Scientist: How does a small helical protein grip a surface where nonpolar patches sit beside both acidic and basic side chains? Our target is AdaA, a bifunctional transcriptional activator and DNA repair enzyme from Paenibacillaceae, possibly just one domain of it.

The target sequence: MDTELFDKVYESIVNRQPTYDGIYYTGVKTTKIVCRPSCRARTPKRENITLYPNLKSAIRDGFRPCKRCKPETPGTLNPDAMLAAQVDAIISANYTSALTLSSLADQLAISPYHLQRTYKRVTDRTPIERLHQVRLKEAKFLLADRKLTISGIALSVGYKHASHFAVWFREQTGLSPTAYRAAIQSNAESRTD

The starting minibinder, 63 residues: MEKLKEIVRELIPKVLILMEKIEKAKEKAGKKGNFEKYFRLRKIHKIAANTYIFLNKIYIKLQ

This is the structural model for those sequences.
Amino acid sequence: MDTELFDKVYESIVNRQPTYDGIYYTGVKTTKIVCRPSCRARTPKRENITLYPNLKSAIRDGFRPCKRCKPETPGTLNPDAMLAAQVDAIISANYTSALTLSSLADQLAISPYHLQRTYKRVTDRTPIERLHQVRLKEAKFLLADRKLTISGIALSVGYKHASHFAVWFREQTGLSPTAYRAAIQSNAESRTD
Amino acid sequence: MEKLKEIVRELIPKVLILMEKIEKAKEKAGKKGNFEKYFRLRKIHKIAANTYIFLNKIYIKLQ
Repeated sequence: MDTELFDKVYESIVNRQPTYDGIYYTGVKTTKIVCRPSCRARTPKRENITLYPNLKSAIRDGFRPCKRCKPETPGTLNPDAMLAAQVDAIISANYTSALTLSSLADQLAISPYHLQRTYKRVTDRTPIERLHQVRLKEAKFLLADRKLTISGIALSVGYKHASHFAVWFREQTGLSPTAYRAAIQSNAESRTD
Repeated sequence: MEKLKEIVRELIPKVLILMEKIEKAKEKAGKKGNFEKYFRLRKIHKIAANTYIFLNKIYIKLQ
């Protein structure tokens, strides 16, 4: 495993993130226990872990499954973590176009109810809240570029009409897009001075 | 079949790392005001995200 991939999986272990659950397994050398990356029982030091691409390999090397996170149990966050990661990838690829709970669920061949409940359990947010977060982050970055029109920014974050974007942006930030742009400009001039 | 599944399983997390690196580079470009680079990296990030989606579809079909 290359160093960058190891570092990324280790960061998810420290932060209890389910990103790599079912993809990698954490062999803790000091205890000879194998955990899922999101295991809450401990935060091993990076020099004390071996990452395995499957549970059988860890067991073959003499690690036993953790009794707290139960990485051997079917359904131990593997399907739910995969679902959440797939939702995030779909949002990342498609946030500039119309994206609804129903269209997400259709792409994943599950009901909208199941999708929303599972995603919220894993990520503590709904898929639509995540979409708004992604669009808002993008809009804030684009507003810093004075060459871009408000209507151009609206289109590039998935709004057909600048007026709808402005209402939504004010709901999210408390400021119109124009006022937000002015505030960024005022801050930048103060900081340079 | 097992070998094919292992190959795809190894690729999935590498694409996740690639997506994160592209996102960080895109954010850096945006903070520096280099929006030409920002939009180029946004397109690359979208391609990487679609690659992740397709790898997961392949993995599911190999089950």

Colleague: It has to match both shape and charge. All structures and outcomes here are computed predictions, with nothing measured in a lab. Each round makes substitutions in the incumbent, the best binder so far.

Scientist: What happens to binding in the Y38->F variant?

Colleague: It likely goes up, and this becomes the incumbent. On the binder's second helix, Y38 lies against target E138, F141 and L142 and hydrogen-bonds to E138. Phenylalanine gives up that bond but keeps the packing, suggesting that this largely nonpolar patch needs no hydroxyl. Elsewhere, binder R42 gains a hydrogen bond to target S156, while binder E23 loses its salt bridge to target K137.

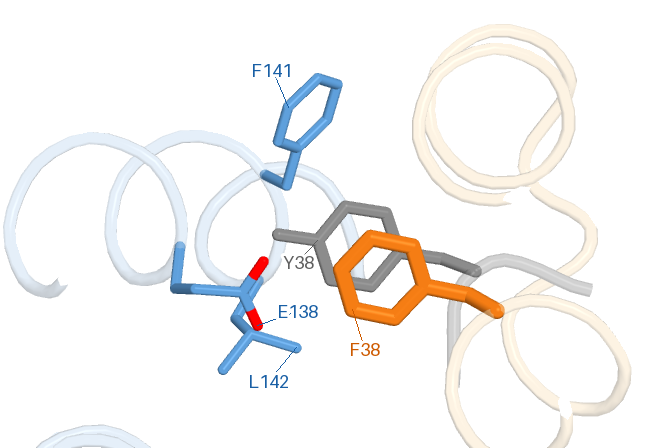
Y38->F, with the old side chain in gray, the new one in orange, and target E138, F141 and L142 in blue. Each close-up shows one of several predicted models, with close polar atoms joined by dashes; the text counts only contacts that most of the models share.

Scientist: Judge the F35->I variant: does binding drop?

Colleague: No, it is predicted to hold steady, so the incumbent stays. Binder F35, on the second helix, touches target F141, A144 and D145. The smaller isoleucine reaches only D145, so the ring's extra reach seems dispensable.

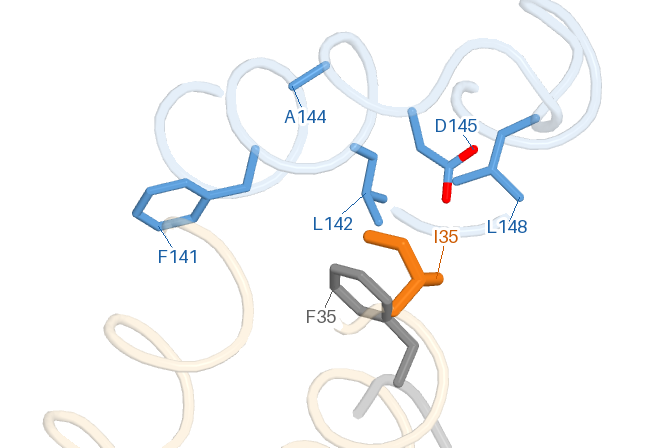
F35->I beside target F141, L142, A144, D145 and L148.

Scientist: Suppose E20->D were present. Would this be a poorer binder?

Colleague: No, about as good in the model, and E20 stays. This first-helix glutamate forms a salt bridge with target K8, whereas the shorter aspartate finds no lasting partner. That bridge apparently contributes little.

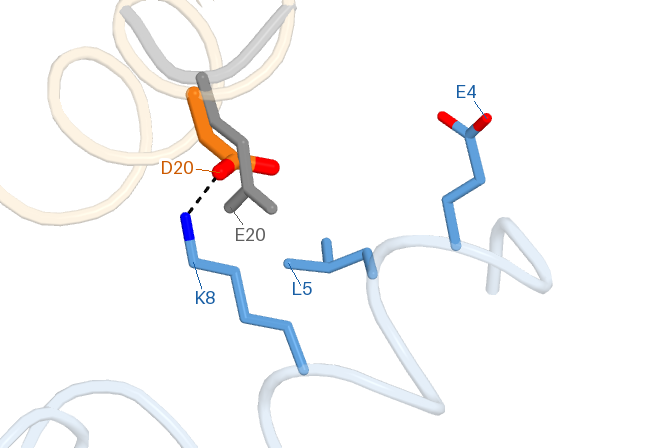
E20->D near target E4, L5 and K8.

Scientist: How would K46->I/I53->M change engagement with the target?

Colleague: It weakens predicted engagement, so neither is kept. Both second-helix positions retain their partners: target A93 for position 46, and target A89 and I90 for 53. The contacts don't explain the decline, and this round cannot separate the two substitutions.

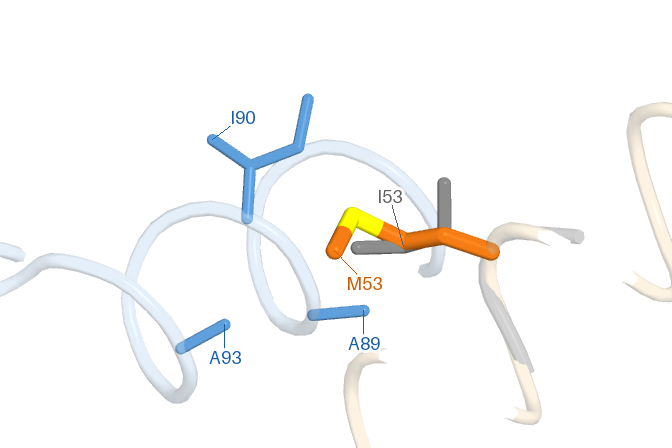
I53->M against target A89, I90 and A93.

Scientist: Will the target be bound less tightly after F38->T?

Colleague: Yes, far less tightly, the model predicts, and the incumbent keeps F38. Small, polar threonine loses the ring's contacts with target E138, F141 and L142, probably leaving that patch poorly covered. Binder R42 also loses a hydrogen bond to target S156. Contacts gained by binder R9 and E23, with target L77 and K137 respectively, don't compensate.

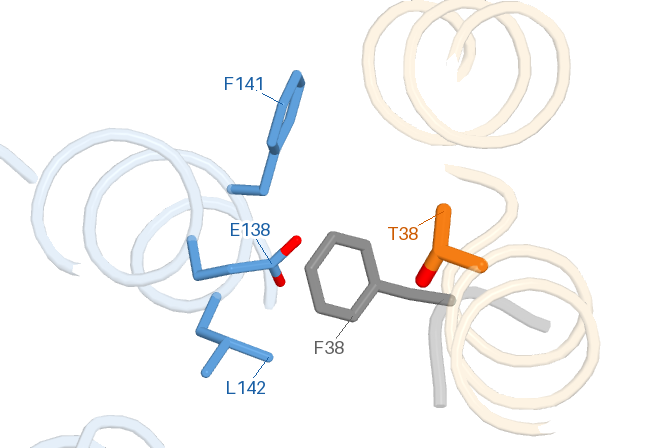
F38->T facing target E138, F141 and L142.

Scientist: I'm thinking about K24->R. Is it worth it?

Colleague: Not for binding; no change is expected, and K24 stays. This first-helix lysine pairs with target E4. Arginine instead sits near the likewise positive target K8, which looks unfavorable but carries no evident cost.

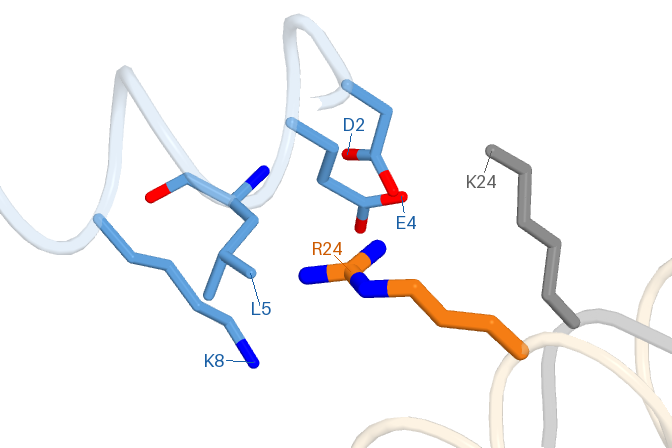
K24->R near target D2, E4, L5 and K8.

Scientist: What happens to binding with R42->K/Y52->D?

Colleague: It likely falls sharply, and the incumbent stands. On the second helix, binder R42 forms a salt bridge with target E138 and hydrogen-bonds to S156, while binder Y52 covers target A85, Q86 and A89. The model cannot place the variant reliably, so its contacts are unknown. Lysine offers fewer hydrogen bonds than arginine, and aspartate puts a charge where a ring met alanines; either or both could be responsible.

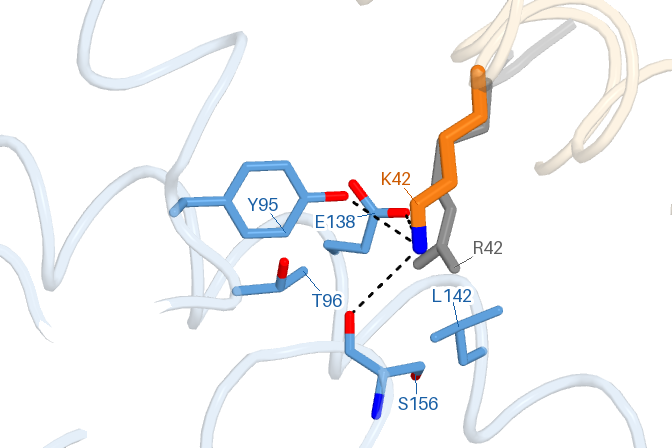
R42->K with target Y95, T96, E138, L142 and S156.

Scientist: Judge E27->D: does binding drop?

Colleague: No, predicted binding climbs, giving a new incumbent. On the first helix, both acids pair with target K137 and touch F141, though aspartate no longer packs against K137 and lies near the negative target E138. Binder E23 regains its bridge to K137, while binder F38 loses target L142 and binder R42 loses a bond to target S156. Perhaps the shorter acid lets two carboxylates share the lysine, but the contact changes are mixed.

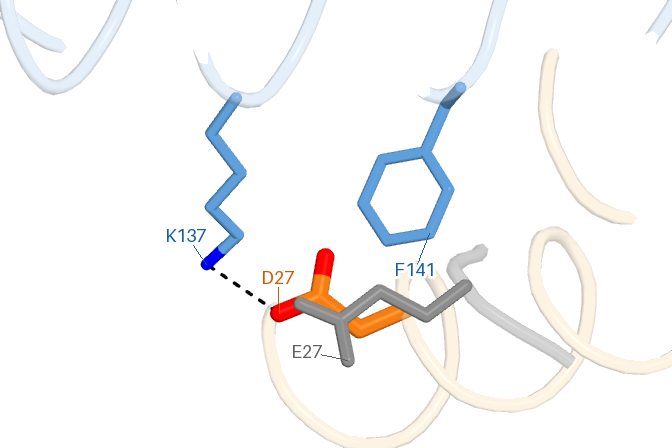
E27->D beside target K137 and F141.

Scientist: Suppose N56->S/I60->Q were present. Would the binder be poorer?

Colleague: No, it is predicted to be better, and both are carried forward. Near the end of the second helix, binder N56 only rested against target Q86, and I60 had no stable contact. Now S56 and Q60 each hydrogen-bond to Q86 and touch target M82. Satisfying the target's glutamine amide plausibly helps, though neither substitution can be credited alone.

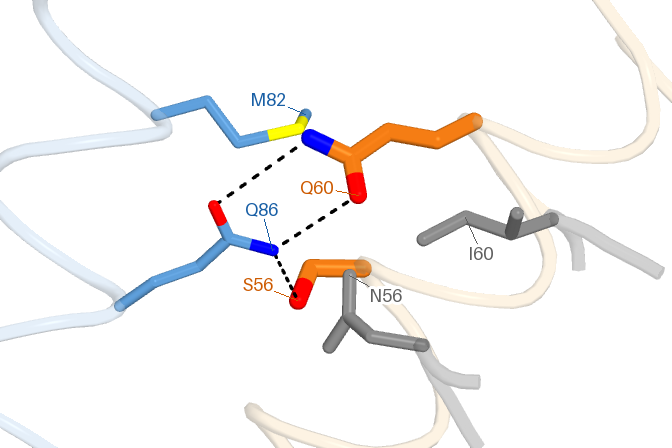
N56->S/I60->Q with target M82 and Q86.

Scientist: How would K26->M change engagement?

Colleague: It leaves modelled engagement unchanged, so K26 remains. This first-helix lysine forms a salt bridge with target E138, while methionine merely grazes target F141. Binder F38 and R42 gain packing against E138, which may offset the loss.

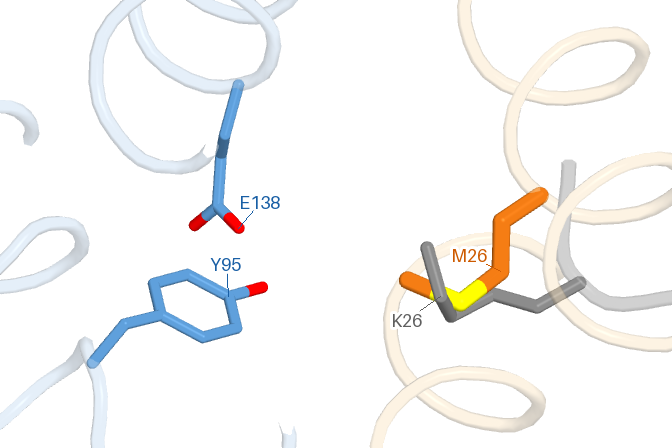
K26->M near target Y95 and E138.

Scientist: Will the target be held less tightly after K46->M?

Colleague: No, about equally tightly by prediction, and the incumbent stays. Methionine keeps the lysine's contact with target A93 and adds Y95, without apparent benefit.

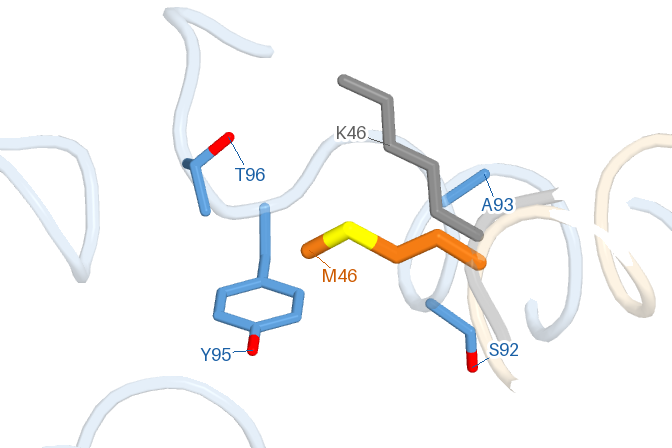
K46->M beside target S92, A93, Y95 and T96.

Scientist: Is D27->K worth making?

Colleague: Probably not; binding is predicted to fall, so D27 is retained. Lysine still touches target F141, but the bridges from binder positions 27 and 23 to target K137 both disappear. Since glutamate and aspartate each made that pairing, the charge reversal is the likely cause.

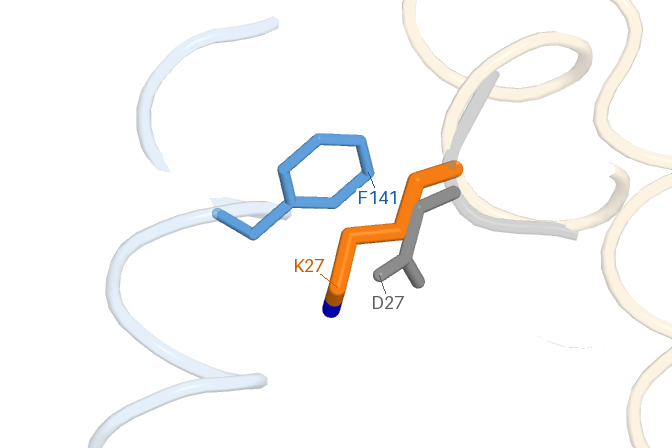
D27->K beside target F141, with the old binder laid onto the new pose.

Scientist: What happens to binding in the K26->R variant?

Colleague: It likely stays put, as does the incumbent. Arginine loses the lysine's bridge to target E138 and approaches the positive target K137. As with methionine, binder F38 and R42 gain packing against E138, so this bridge seems replaceable.

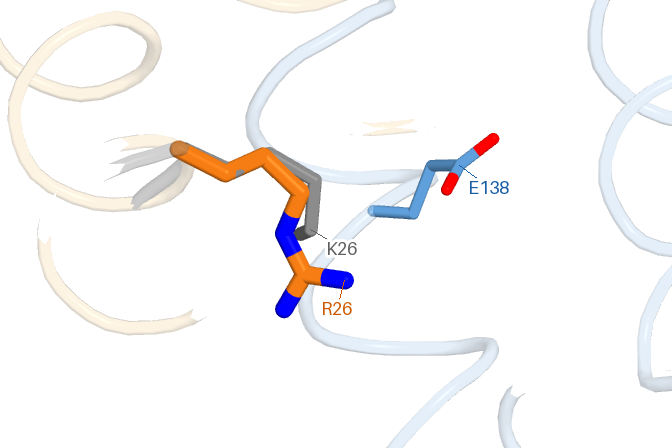
K26->R near target E138.

Scientist: Judge K46->F: does binding drop?

Colleague: No, it holds steady in the model, and K46 stays. The ring trades target A93 for Y95. With methionine also tolerated here, suspicion for the earlier paired decline leans toward I53->M, although isoleucine at 46 is never tested alone.

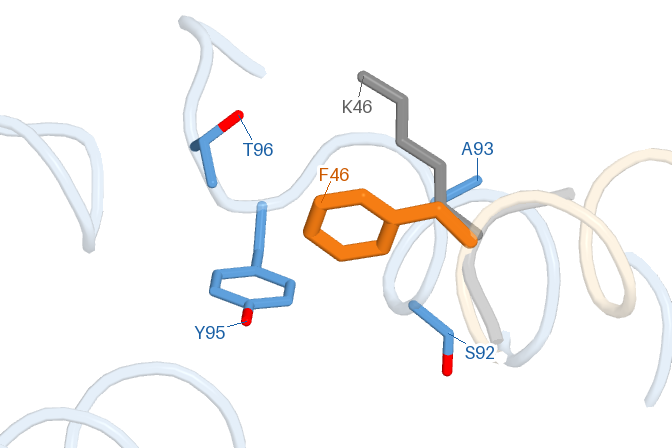
K46->F beside target S92, A93, Y95 and T96.

Scientist: Suppose Y52->F/Y59->F were present. Would binding be poorer?

Colleague: No, it is expected to be about as good, and neither is kept. On the second helix, binder F52 retains target A85 and Q86 and adds M82 and A89. Binder F59 still touches target L77, but loses the hydrogen bond to its backbone and the contact with M82. The hydroxyls may matter little, or gains and losses may cancel.

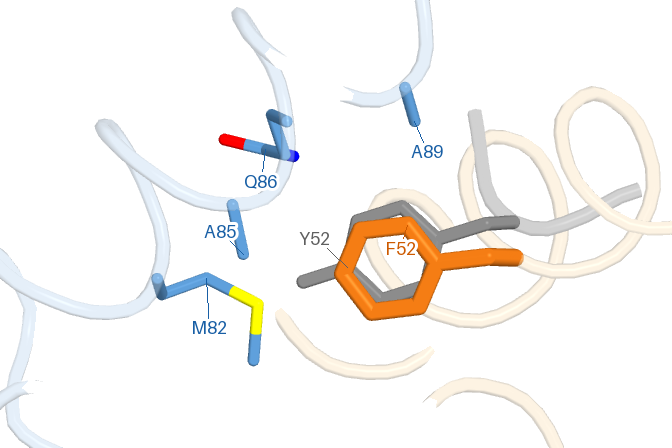
Y52->F against target M82, A85, Q86 and A89.

Scientist: Which design comes out best overall?

Colleague: The one carrying Y38->F/E27->D/N56->S/I60->Q. Its predicted binding is far better than the starting design's, and its interface is modelled with confidence.

Its sequence: MEKLKEIVRELIPKVLILMEKIEKAKDKAGKKGNFEKFFRLRKIHKIAANTYIFLSKIYQKLQ

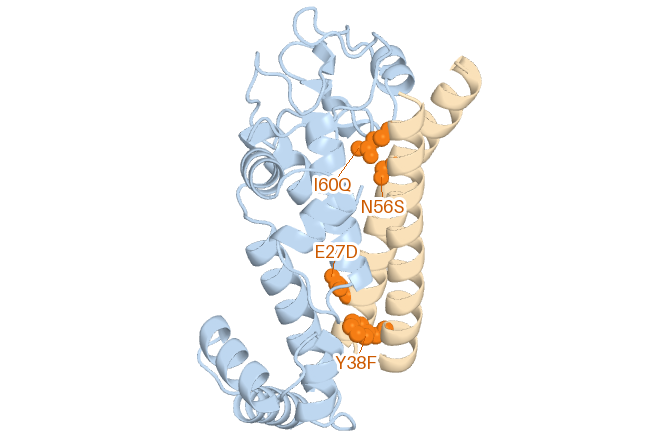
The whole final complex, with the target in pale blue, the binder in pale orange, and side chains that differ from the start as orange spheres.

Scientist: So what does this target want from a binder?

Colleague: The predictions favor an aromatic ring at binder position 38, preferably phenylalanine, over target F141 and L142. They favor an acid at 27, preferably aspartate, joining binder E23 at target K137. Serine at 56 together with glutamine at 60 suits target Q86 and M82. It is prudent to retain binder R42 opposite target E138, along with a ring at 52 and isoleucine at 53 along the target helix bearing A85 and I90, though that evidence comes from paired substitutions.

Binder positions 20, 24, 26, 35 and 46 tolerate the single substitutions tried, without predicted gain. The things to avoid are a small polar residue at 38, a positive charge at 27, and the combinations R42->K/Y52->D and K46->I/I53->M.